The starting design was an antibody Fv that sat against an SH3 domain-containing protein from Streptomyces, touching it with all six of its CDR loops. Every structure and outcome described here reflects a computational model's picture of the interface, and none was measured in a laboratory.

Target sequence: MENRLRRRLGGLAVAGVLLAGAGAMQAPASAAGLSYVWQNDANGWVAIYSAPNTGTTPHHWSKSGTKFAMNCWLDNQGQRWFWGQIYDTGSWKYVRASQVRDQISVRAC

Starting design: VH: QVQLVQSGAEVKKPGASVKVSCKASGYTLTNQIIHWVRQAPGQGLEWMGYINLAYGITKYAQNFQDRVTMTRDTSISTAYMELSRLRSDDTAVYYCARYDPSDDIDGFAYWGQGTTVTVSS VL: DIVMSQSPSSLSASVGDRVTITCKSSQSLLDSVIGENALAWYQQKPGKSPKLLIYWASNRASGVPDRFSGSGSGTDFTLTISSLQPEDFATYYCQQVYIEMTFGQGTKLEIK

Folding the sequences together gives this model.
Amino acid sequence: MENRLRRRLGGLAVAGVLLAGAGAMQAPASAAGLSYVWQNDANGWVAIYSAPNTGTTPHHWSKSGTKFAMNCWLDNQGQRWFWGQIYDTGSWKYVRASQVRDQISVRAC
Amino acid sequence: QVQLVQSGAEVKKPGASVKVSCKASGYTLTNQIIHWVRQAPGQGLEWMGYINLAYGITKYAQNFQDRVTMTRDTSISTAYMELSRLRSDDTAVYYCARYDPSDDIDGFAYWGQGTTVTVSS
Amino acid sequence: DIVMSQSPSSLSASVGDRVTITCKSSQSLLDSVIGENALAWYQQKPGKSPKLLIYWASNRASGVPDRFSGSGSGTDFTLTISSLQPEDFATYYCQQVYIEMTFGQGTKLEIK
């Protein structure tokens, strides 16, 4: 429950930023320094998860180059994951660390 | 708005195959996962599997693995489910379904109208 | 692989009644990392596609009346309708969305 509440609050901040209303963020320049998801090449696709477990069904797939605002990391079953905002949907989801480029230092979840 | 529109009803003989289509419309089509669910008359819902539209990656329920094939055509945002070697107990309504792409909803928010497949001699 | 069992298979009730429907999974649906249960509830009326009521065990989907609530964790889950309305007579399904997907066999709610 605690992690869901934090993600929900993060989702609200994400929505405000993306819509450029109160957040004033929708401009490509403000997204330019973000990390991004990547698989193979620019035409690749990355599975986006609601839980940090590849055994679960992905929520959706994001195209290589989709911006990703990293928030925190965790390890599960020998895999490193990042939780953050994926910019094609604006939702807060998990992505495997091996599929995130231009990573930044983030806190443990 | 998101819509899933399925192909029309089909009548088949045992041993034949059926291919049901599901056309997705809306903003973010190519990153979606389309699930297939069937419902025999008077029975409950049965998940058959999914296909991601982006790569065509599939996962099939164990009961259908040897008879089901899911494909897609990204140019027309359409997913297909083909069930082969039909039997009379494959008579059912076949649905496509997907999640809402907004955050935190893991459940089928969108359903096709259903395609009735009747398998009879 | 995860089996979902609903009870009762059917029940009769009157408008205004409080109704509970239970759903039991063969494996825990609680993801220990995110602290949430991967369970959804659906309503289906004859001739119609199912409608999502509850996701993540207890969250109402958009447009679902307050009289519907979900509860439970792990392997035991409950859908409650606090004051039954005429439009609530339908079949209800639980669904696990954790590993693959499995539906309960359904609970038919009929007017007495």

Numbering runs sequentially along each chain, without an antibody numbering scheme. Binder residues are marked VH or VL, and unmarked residues belong to the target.

Two target tryptophans lay against the first two VH loops. VH Thr30, Asn31, Ala54 and Tyr55 rested on Trp45, while VH Ile33, Asn52, Tyr55 and Ile57 surrounded Trp61. In CDR-H3, VH Tyr99 met His59, and in CDR-L1, VL Ile34 touched Ala51 and Tyr94. VH Asp104 and VL Glu36 both formed salt bridges with Arg4.

The first variant combined VH I57F, VH D106T and VL E36Q, and was predicted to bind more weakly than the starting design. The original side chains had supplied packing against Trp61, a hydrogen bond to Ser50 and a salt bridge with Arg4, respectively. The variant could not be placed reliably on the target, so there were no new contacts to explain the result.

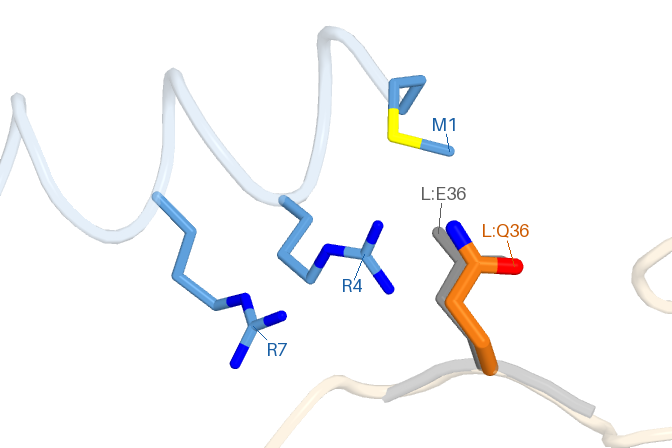
VL E36Q is shown near target Met1, Arg4 and Arg7, with the old side chain gray, the new one orange and target residues blue. Here and below, any dashes link polar atoms that lie close in one sampled model; the text goes by what most predictions agree on, which may be fewer bonds.

VH D104N with VL G35A was disfavored by the calculation. The first mutation neutralized an acid that had paired with Arg4, and the second added a methyl group at a CDR-L1 position with no lasting target contact. Again the modelled complex was too uncertain to interpret, and the starting design remained the current lead.

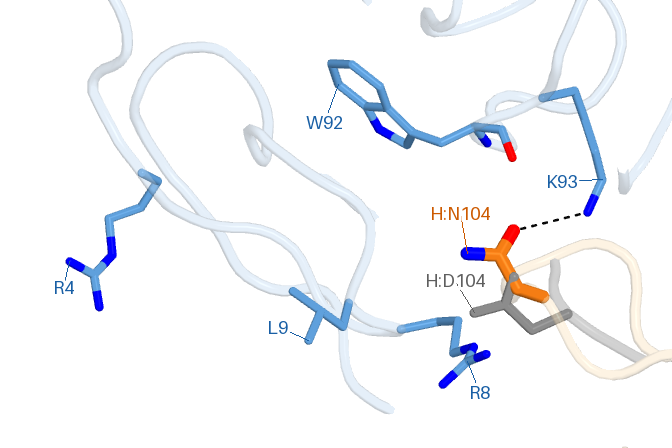
VH D104N is shown with target Arg4, Arg8, Trp92 and Lys93.

For VH S102R together with VL D31R, the predicted effect was negative. VH Ser102 had only brushed His59 and Ser91, and VL Asp31 had grazed Ala51. Two long, positively charged side chains may have been hard to accommodate, but no dependable binding geometry emerged to test that idea.

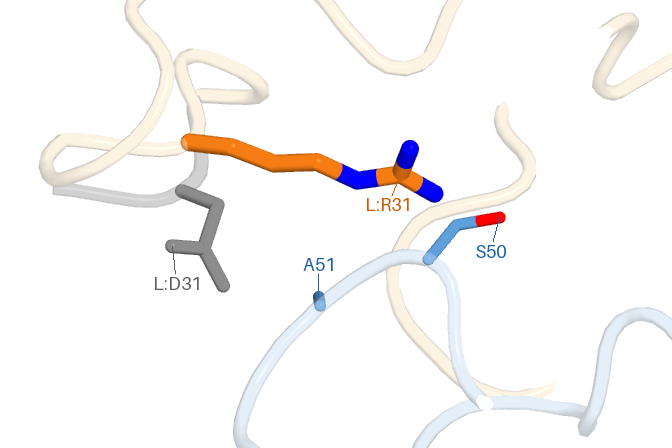
VL D31R is shown beside target Ser50 and Ala51.

A variant carrying VH Q32N, VH P101A and VL E36N was predicted to bind much more tightly. VH Asn32 lightly touched His60, where the glutamine had made no stable contact, and VH Ala101 stayed at the fringe of the interface, as the proline had. The shorter, neutral VL Asn36 let go of Arg4. The salt bridge from VH Asp104 to Arg4 also disappeared, as did the contact of VL Trp56 with Ser50.

In exchange, VH Asp104 settled against Ser91, VL Asp31 met Tyr94, and VL Tyr98 formed a hydrogen bond to Asn53. This suggests that fitting the folded domain mattered more than holding Arg4, although no single mutation can take the credit. All three were carried forward in the new lead.

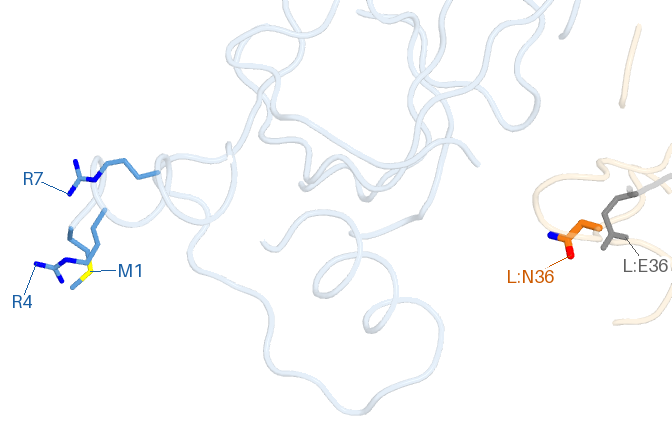
VL E36N is shown with target Met1, Arg4 and Arg7.

The combination of VH T30L, Y55S and Y99F was predicted to impair binding severely relative to this lead. VH Leu30 reached Asp88, and VH Phe99 kept the contact with His59. The conspicuous loss was in CDR-H2, where VH Tyr55 had lain against Gly44, Trp45 and Trp61 and hydrogen-bonded to the Trp45 backbone. Serine retained none of this, probably because its hydroxyl comes without the reach or broad face of an aromatic ring.

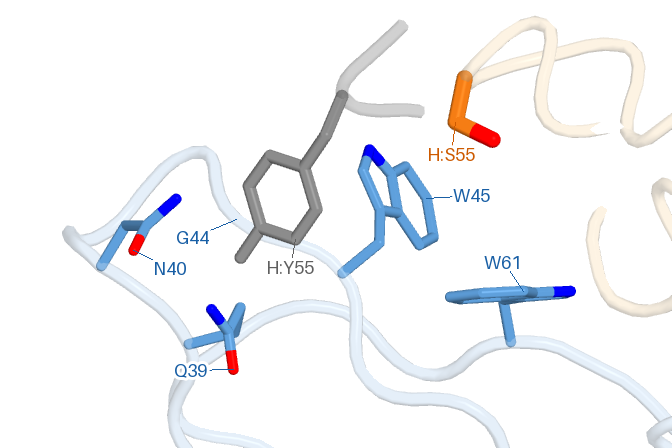
VH Y55S is shown with target Gly44, Trp45 and Trp61.

VH A101S with VH D104N was predicted to be tolerated, with no clear gain or loss. VH Ser101 kept only a glancing contact with Thr89. VH Asn104 still lay against Ser91 and traded a hydrogen bond to the Trp92 backbone for one to Lys93, while VL Asp31 lost its packing against Tyr94. With Arg4 already released, a negative charge at VH position 104 appeared dispensable. The current lead was kept.

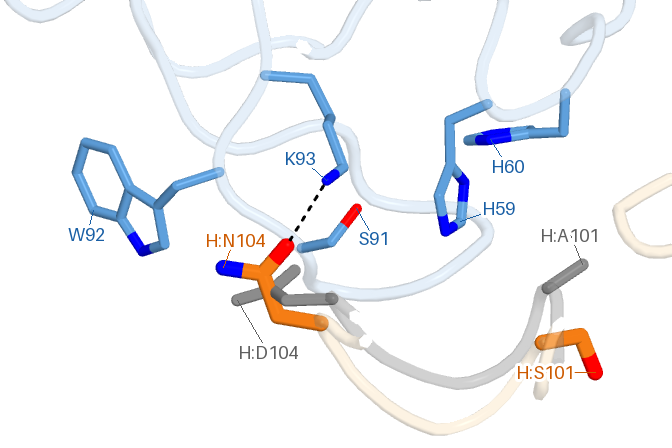
VH D104N and A101S are shown with target His59, His60, Ser91, Trp92 and Lys93.

Pairing VH N32Y with VL D31E was predicted to be very damaging. VH Tyr32 lost the light touch on His60. The longer VL Glu31 preserved both the hydrogen bond and the packing with Tyr94 and also reached Ala51 and Pro52, but VL Tyr98 lost its hydrogen bond to Asn53. The larger side chains may have disturbed their loops, though these contacts hardly account for so large a drop.

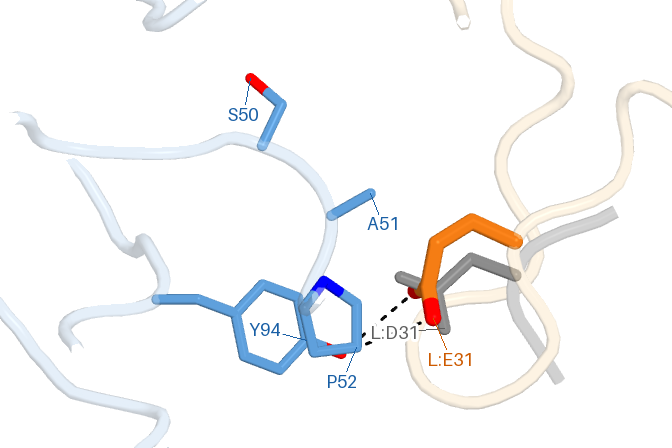
VL D31E is shown with target Ser50, Ala51, Pro52 and Tyr94.

With VH N52K and Y55L, the design was predicted to bind far more weakly. VH Lys52 lay against Trp61 as the asparagine had. VH Leu55 still touched Trp45 but gave up Gly44, Trp61 and the backbone hydrogen bond. A hydrophobic side chain alone therefore seemed a poor substitute for tyrosine, although the lysine may have shared the blame.

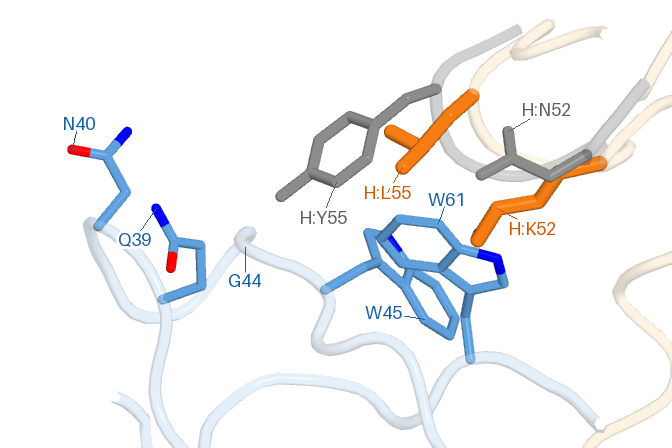
VH Y55L and N52K are shown with target Gly44, Trp45 and Trp61.

VH Y55S, VH S102E and VL I99N together were strongly disfavored by the calculation. The binder shifted on the target, VH Ser55 kept only its packing against Trp45, and VL Tyr98 came away from Ala51. The other two positions were marginal before and after, with VH Glu102 skimming Arg8 and Thr89, and VL Asn99 skimming Gly55, Thr56 and Thr57. Losing the tyrosine ring was a plausible cause, but it was not isolated here.

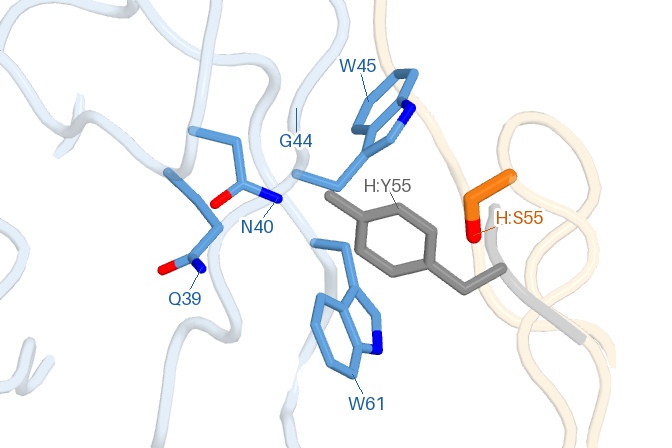
VH Y55S is shown near target Gln39, Asn40, Gly44, Trp45 and Trp61.

The predicted effect of VH N32R, VH D103N and VL D31L was strongly negative. In the current lead, VH Asn32 grazed His60, VH Asp103 made a backbone hydrogen bond to His59, and VL Asp31 hydrogen-bonded to Tyr94. A leucine side chain cannot make that last bond, but without a trustworthy model of the complex the cause stayed open.

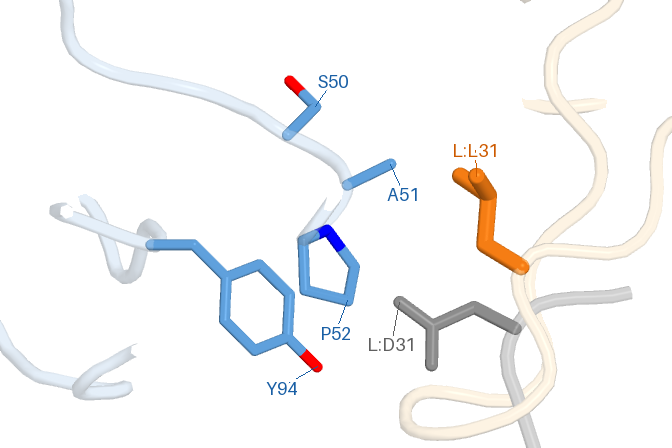
VL D31L is shown with target Ser50, Ala51, Pro52 and Tyr94.

VH S102Q plus VL I34L was predicted to impair binding. VH Gln102 brushed Asp88 as well as Thr89, and VL Leu34 rested on Trp83 just as the isoleucine had. Next door, VL Val33 moved from Leu74 to Tyr94. The different branching of leucine may have nudged CDR-L1, but the contacts gave no clear explanation.

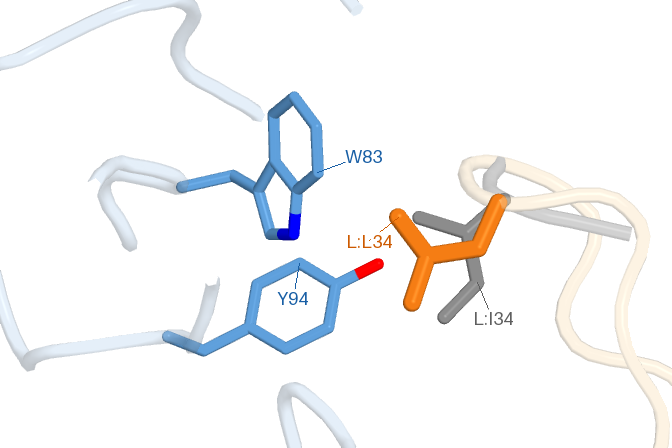
VL I34L is shown with target Trp83 and Tyr94.

VH N31K with VH N52S was predicted to improve binding. VH Lys31 kept the packing against Trp45 and the backbone-to-backbone hydrogen bond with Trp61, and added a salt bridge with Asp88. Lysine suits such a site because its hydrocarbon stem can lie along a ring while its charged tip reaches an acid. The small VH Ser52 stayed against Trp61 and gained a hydrogen bond to it, and VH Ala54 now touched Trp61 too.

These gains apparently outweighed the lost contacts of VH Tyr55 with Gly44, VL Val33 with Leu74, and VL Met101 with Thr57. Both mutations entered the current lead, with their separate contributions unresolved.

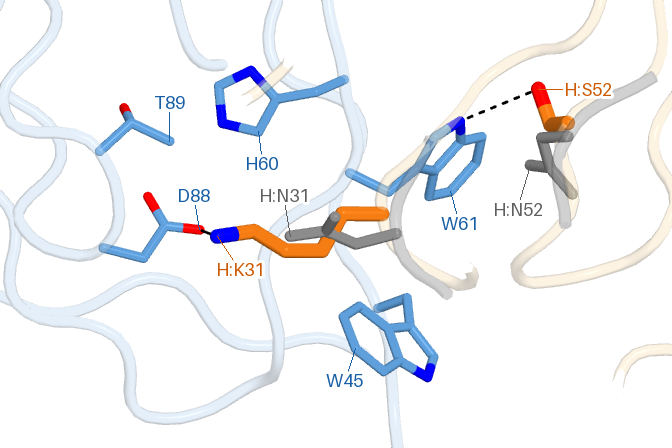
VH N31K and N52S are shown with target Trp45, Trp61 and Asp88.

Introducing VH A54G and VL E100D was predicted to be highly damaging. VH Ala54 had contacted both tryptophans, whereas glycine scarcely reached Trp45. VH Lys31 also left Trp45, and VH Ser52 lost its hydrogen bond to Trp61. New hydrogen bonds to the backbones of Asp88 and Trp92 did not compensate. Since VL position 100 had no persistent contact in either form, the likelier cause was the missing methyl group or the added flexibility of glycine.

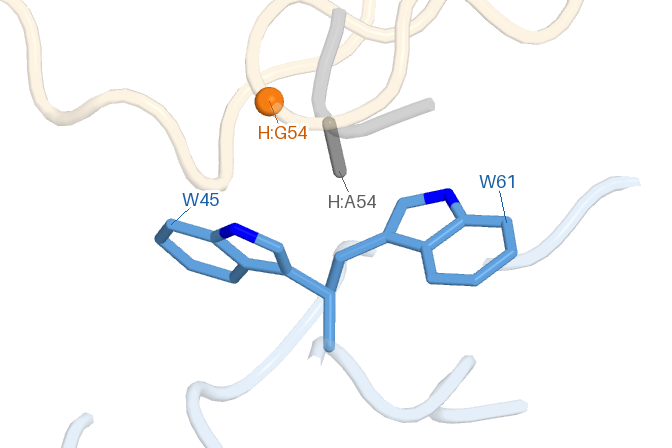
VH A54G is shown with target Trp45 and Trp61.

A variant with VH Y55S, VL S32V and VL E100D was predicted to bind much more weakly. VH Ser55 still touched both tryptophans but lacked the hydrogen bond to the Trp45 backbone. CDR-H1 loosened too: VH Thr30 and VH Lys31 came off Trp45, and the salt bridge with Asp88 broke. VL Val32 stayed clear of the target and VL Asp100 only grazed Thr57, suggesting that the tyrosine had helped hold the neighboring loop in place.

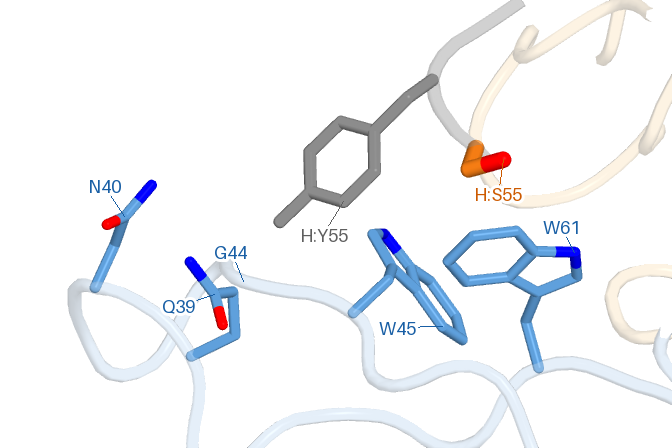
VH Y55S is shown beside target Gly44, Trp45 and Trp61.

Combining VH A54G and Y55S was heavily disfavored by the calculation. Both positions lost Trp61, and the hydrogen bond to the Trp45 backbone went as well. VH Lys31 parted from Trp45 and lost its salt bridge, while VH Ser52 no longer hydrogen-bonded to Trp61. Trimming CDR-H2 again seemed to undo a set of mutually supporting contacts.

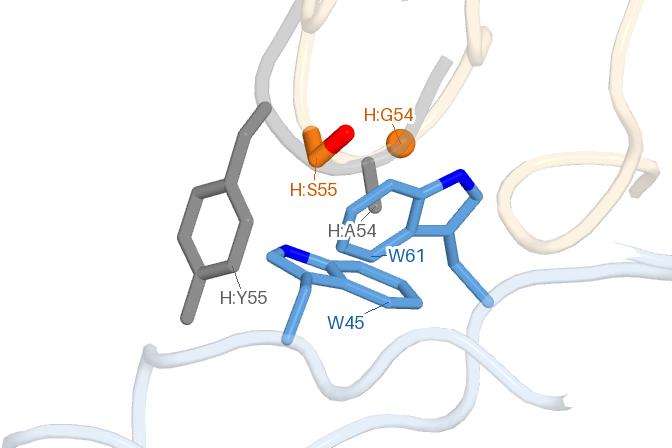
VH Y55S and A54G are shown with target Trp45 and Trp61, with the old binder laid onto the new pose.

VH T30L with VH Y99F was predicted to leave binding essentially unchanged. VH Leu30 lay against Trp45 as the threonine had, and VH Phe99 stayed on His59, so neither hydroxyl appeared necessary. The pair was not adopted. Its neutrality pointed to VH Y55S as the harmful mutation in the earlier variant containing all three, although that had been built on a different lead.

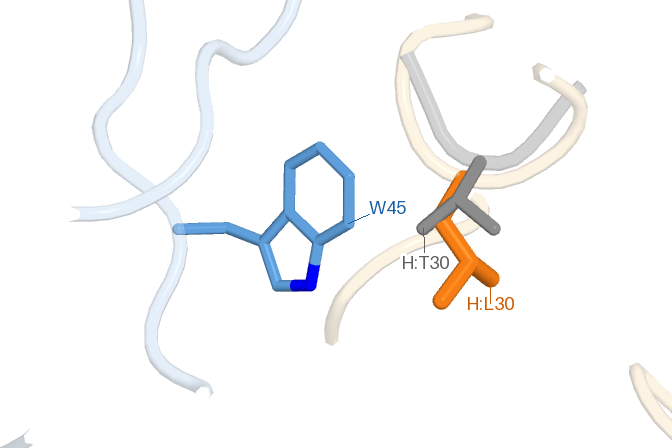
VH T30L is shown with target Trp45.

The best design overall carried VH N31K, Q32N, N52S and P101A, together with VL E36N. It was predicted to bind far more tightly than the starting design, and its interface was modelled with confidence.

Final design: VH: QVQLVQSGAEVKKPGASVKVSCKASGYTLTKNIIHWVRQAPGQGLEWMGYISLAYGITKYAQNFQDRVTMTRDTSISTAYMELSRLRSDDTAVYYCARYDASDDIDGFAYWGQGTTVTVSS VL: DIVMSQSPSSLSASVGDRVTITCKSSQSLLDSVIGNNALAWYQQKPGKSPKLLIYWASNRASGVPDRFSGSGSGTDFTLTISSLQPEDFATYYCQQVYIEMTFGQGTKLEIK

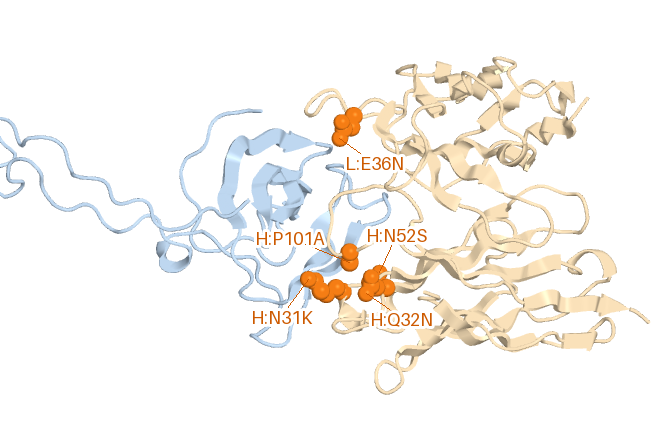
The whole final complex is shown with the target pale blue, the binder pale orange and the side chains that differ from the start as orange spheres.

Above all, the predictions favored a close fit around target Trp45 and Trp61. They preferred tyrosine at VH 55, for its ring and its hydrogen bond to the target backbone, and alanine at VH 54. They also favored lysine at VH 31, reaching Asp88, paired with serine at VH 52, hydrogen-bonding to Trp61. Around this core, the best design placed an aromatic ring at VH 99 against His59, VH Asp106 against Ser50 and Lys93, VL Asp31 against Tyr94, VL Ile34 against Trp83, and VL Tyr98 against Ala51, Asn53 and Thr56.

The calculations did not require salt bridges to Arg4, and they tolerated the paired changes at VH 30 and 99 and at VH 101 and 104. They disfavored every variant that replaced VH Tyr55, reduced VH Ala54 to glycine, replaced VL Asp31, enlarged VH Ser102, or put tyrosine or arginine at VH 32. Those mutations always came with others, so the best-supported warning is the most repeated one, against stripping side chains away from the two target tryptophans.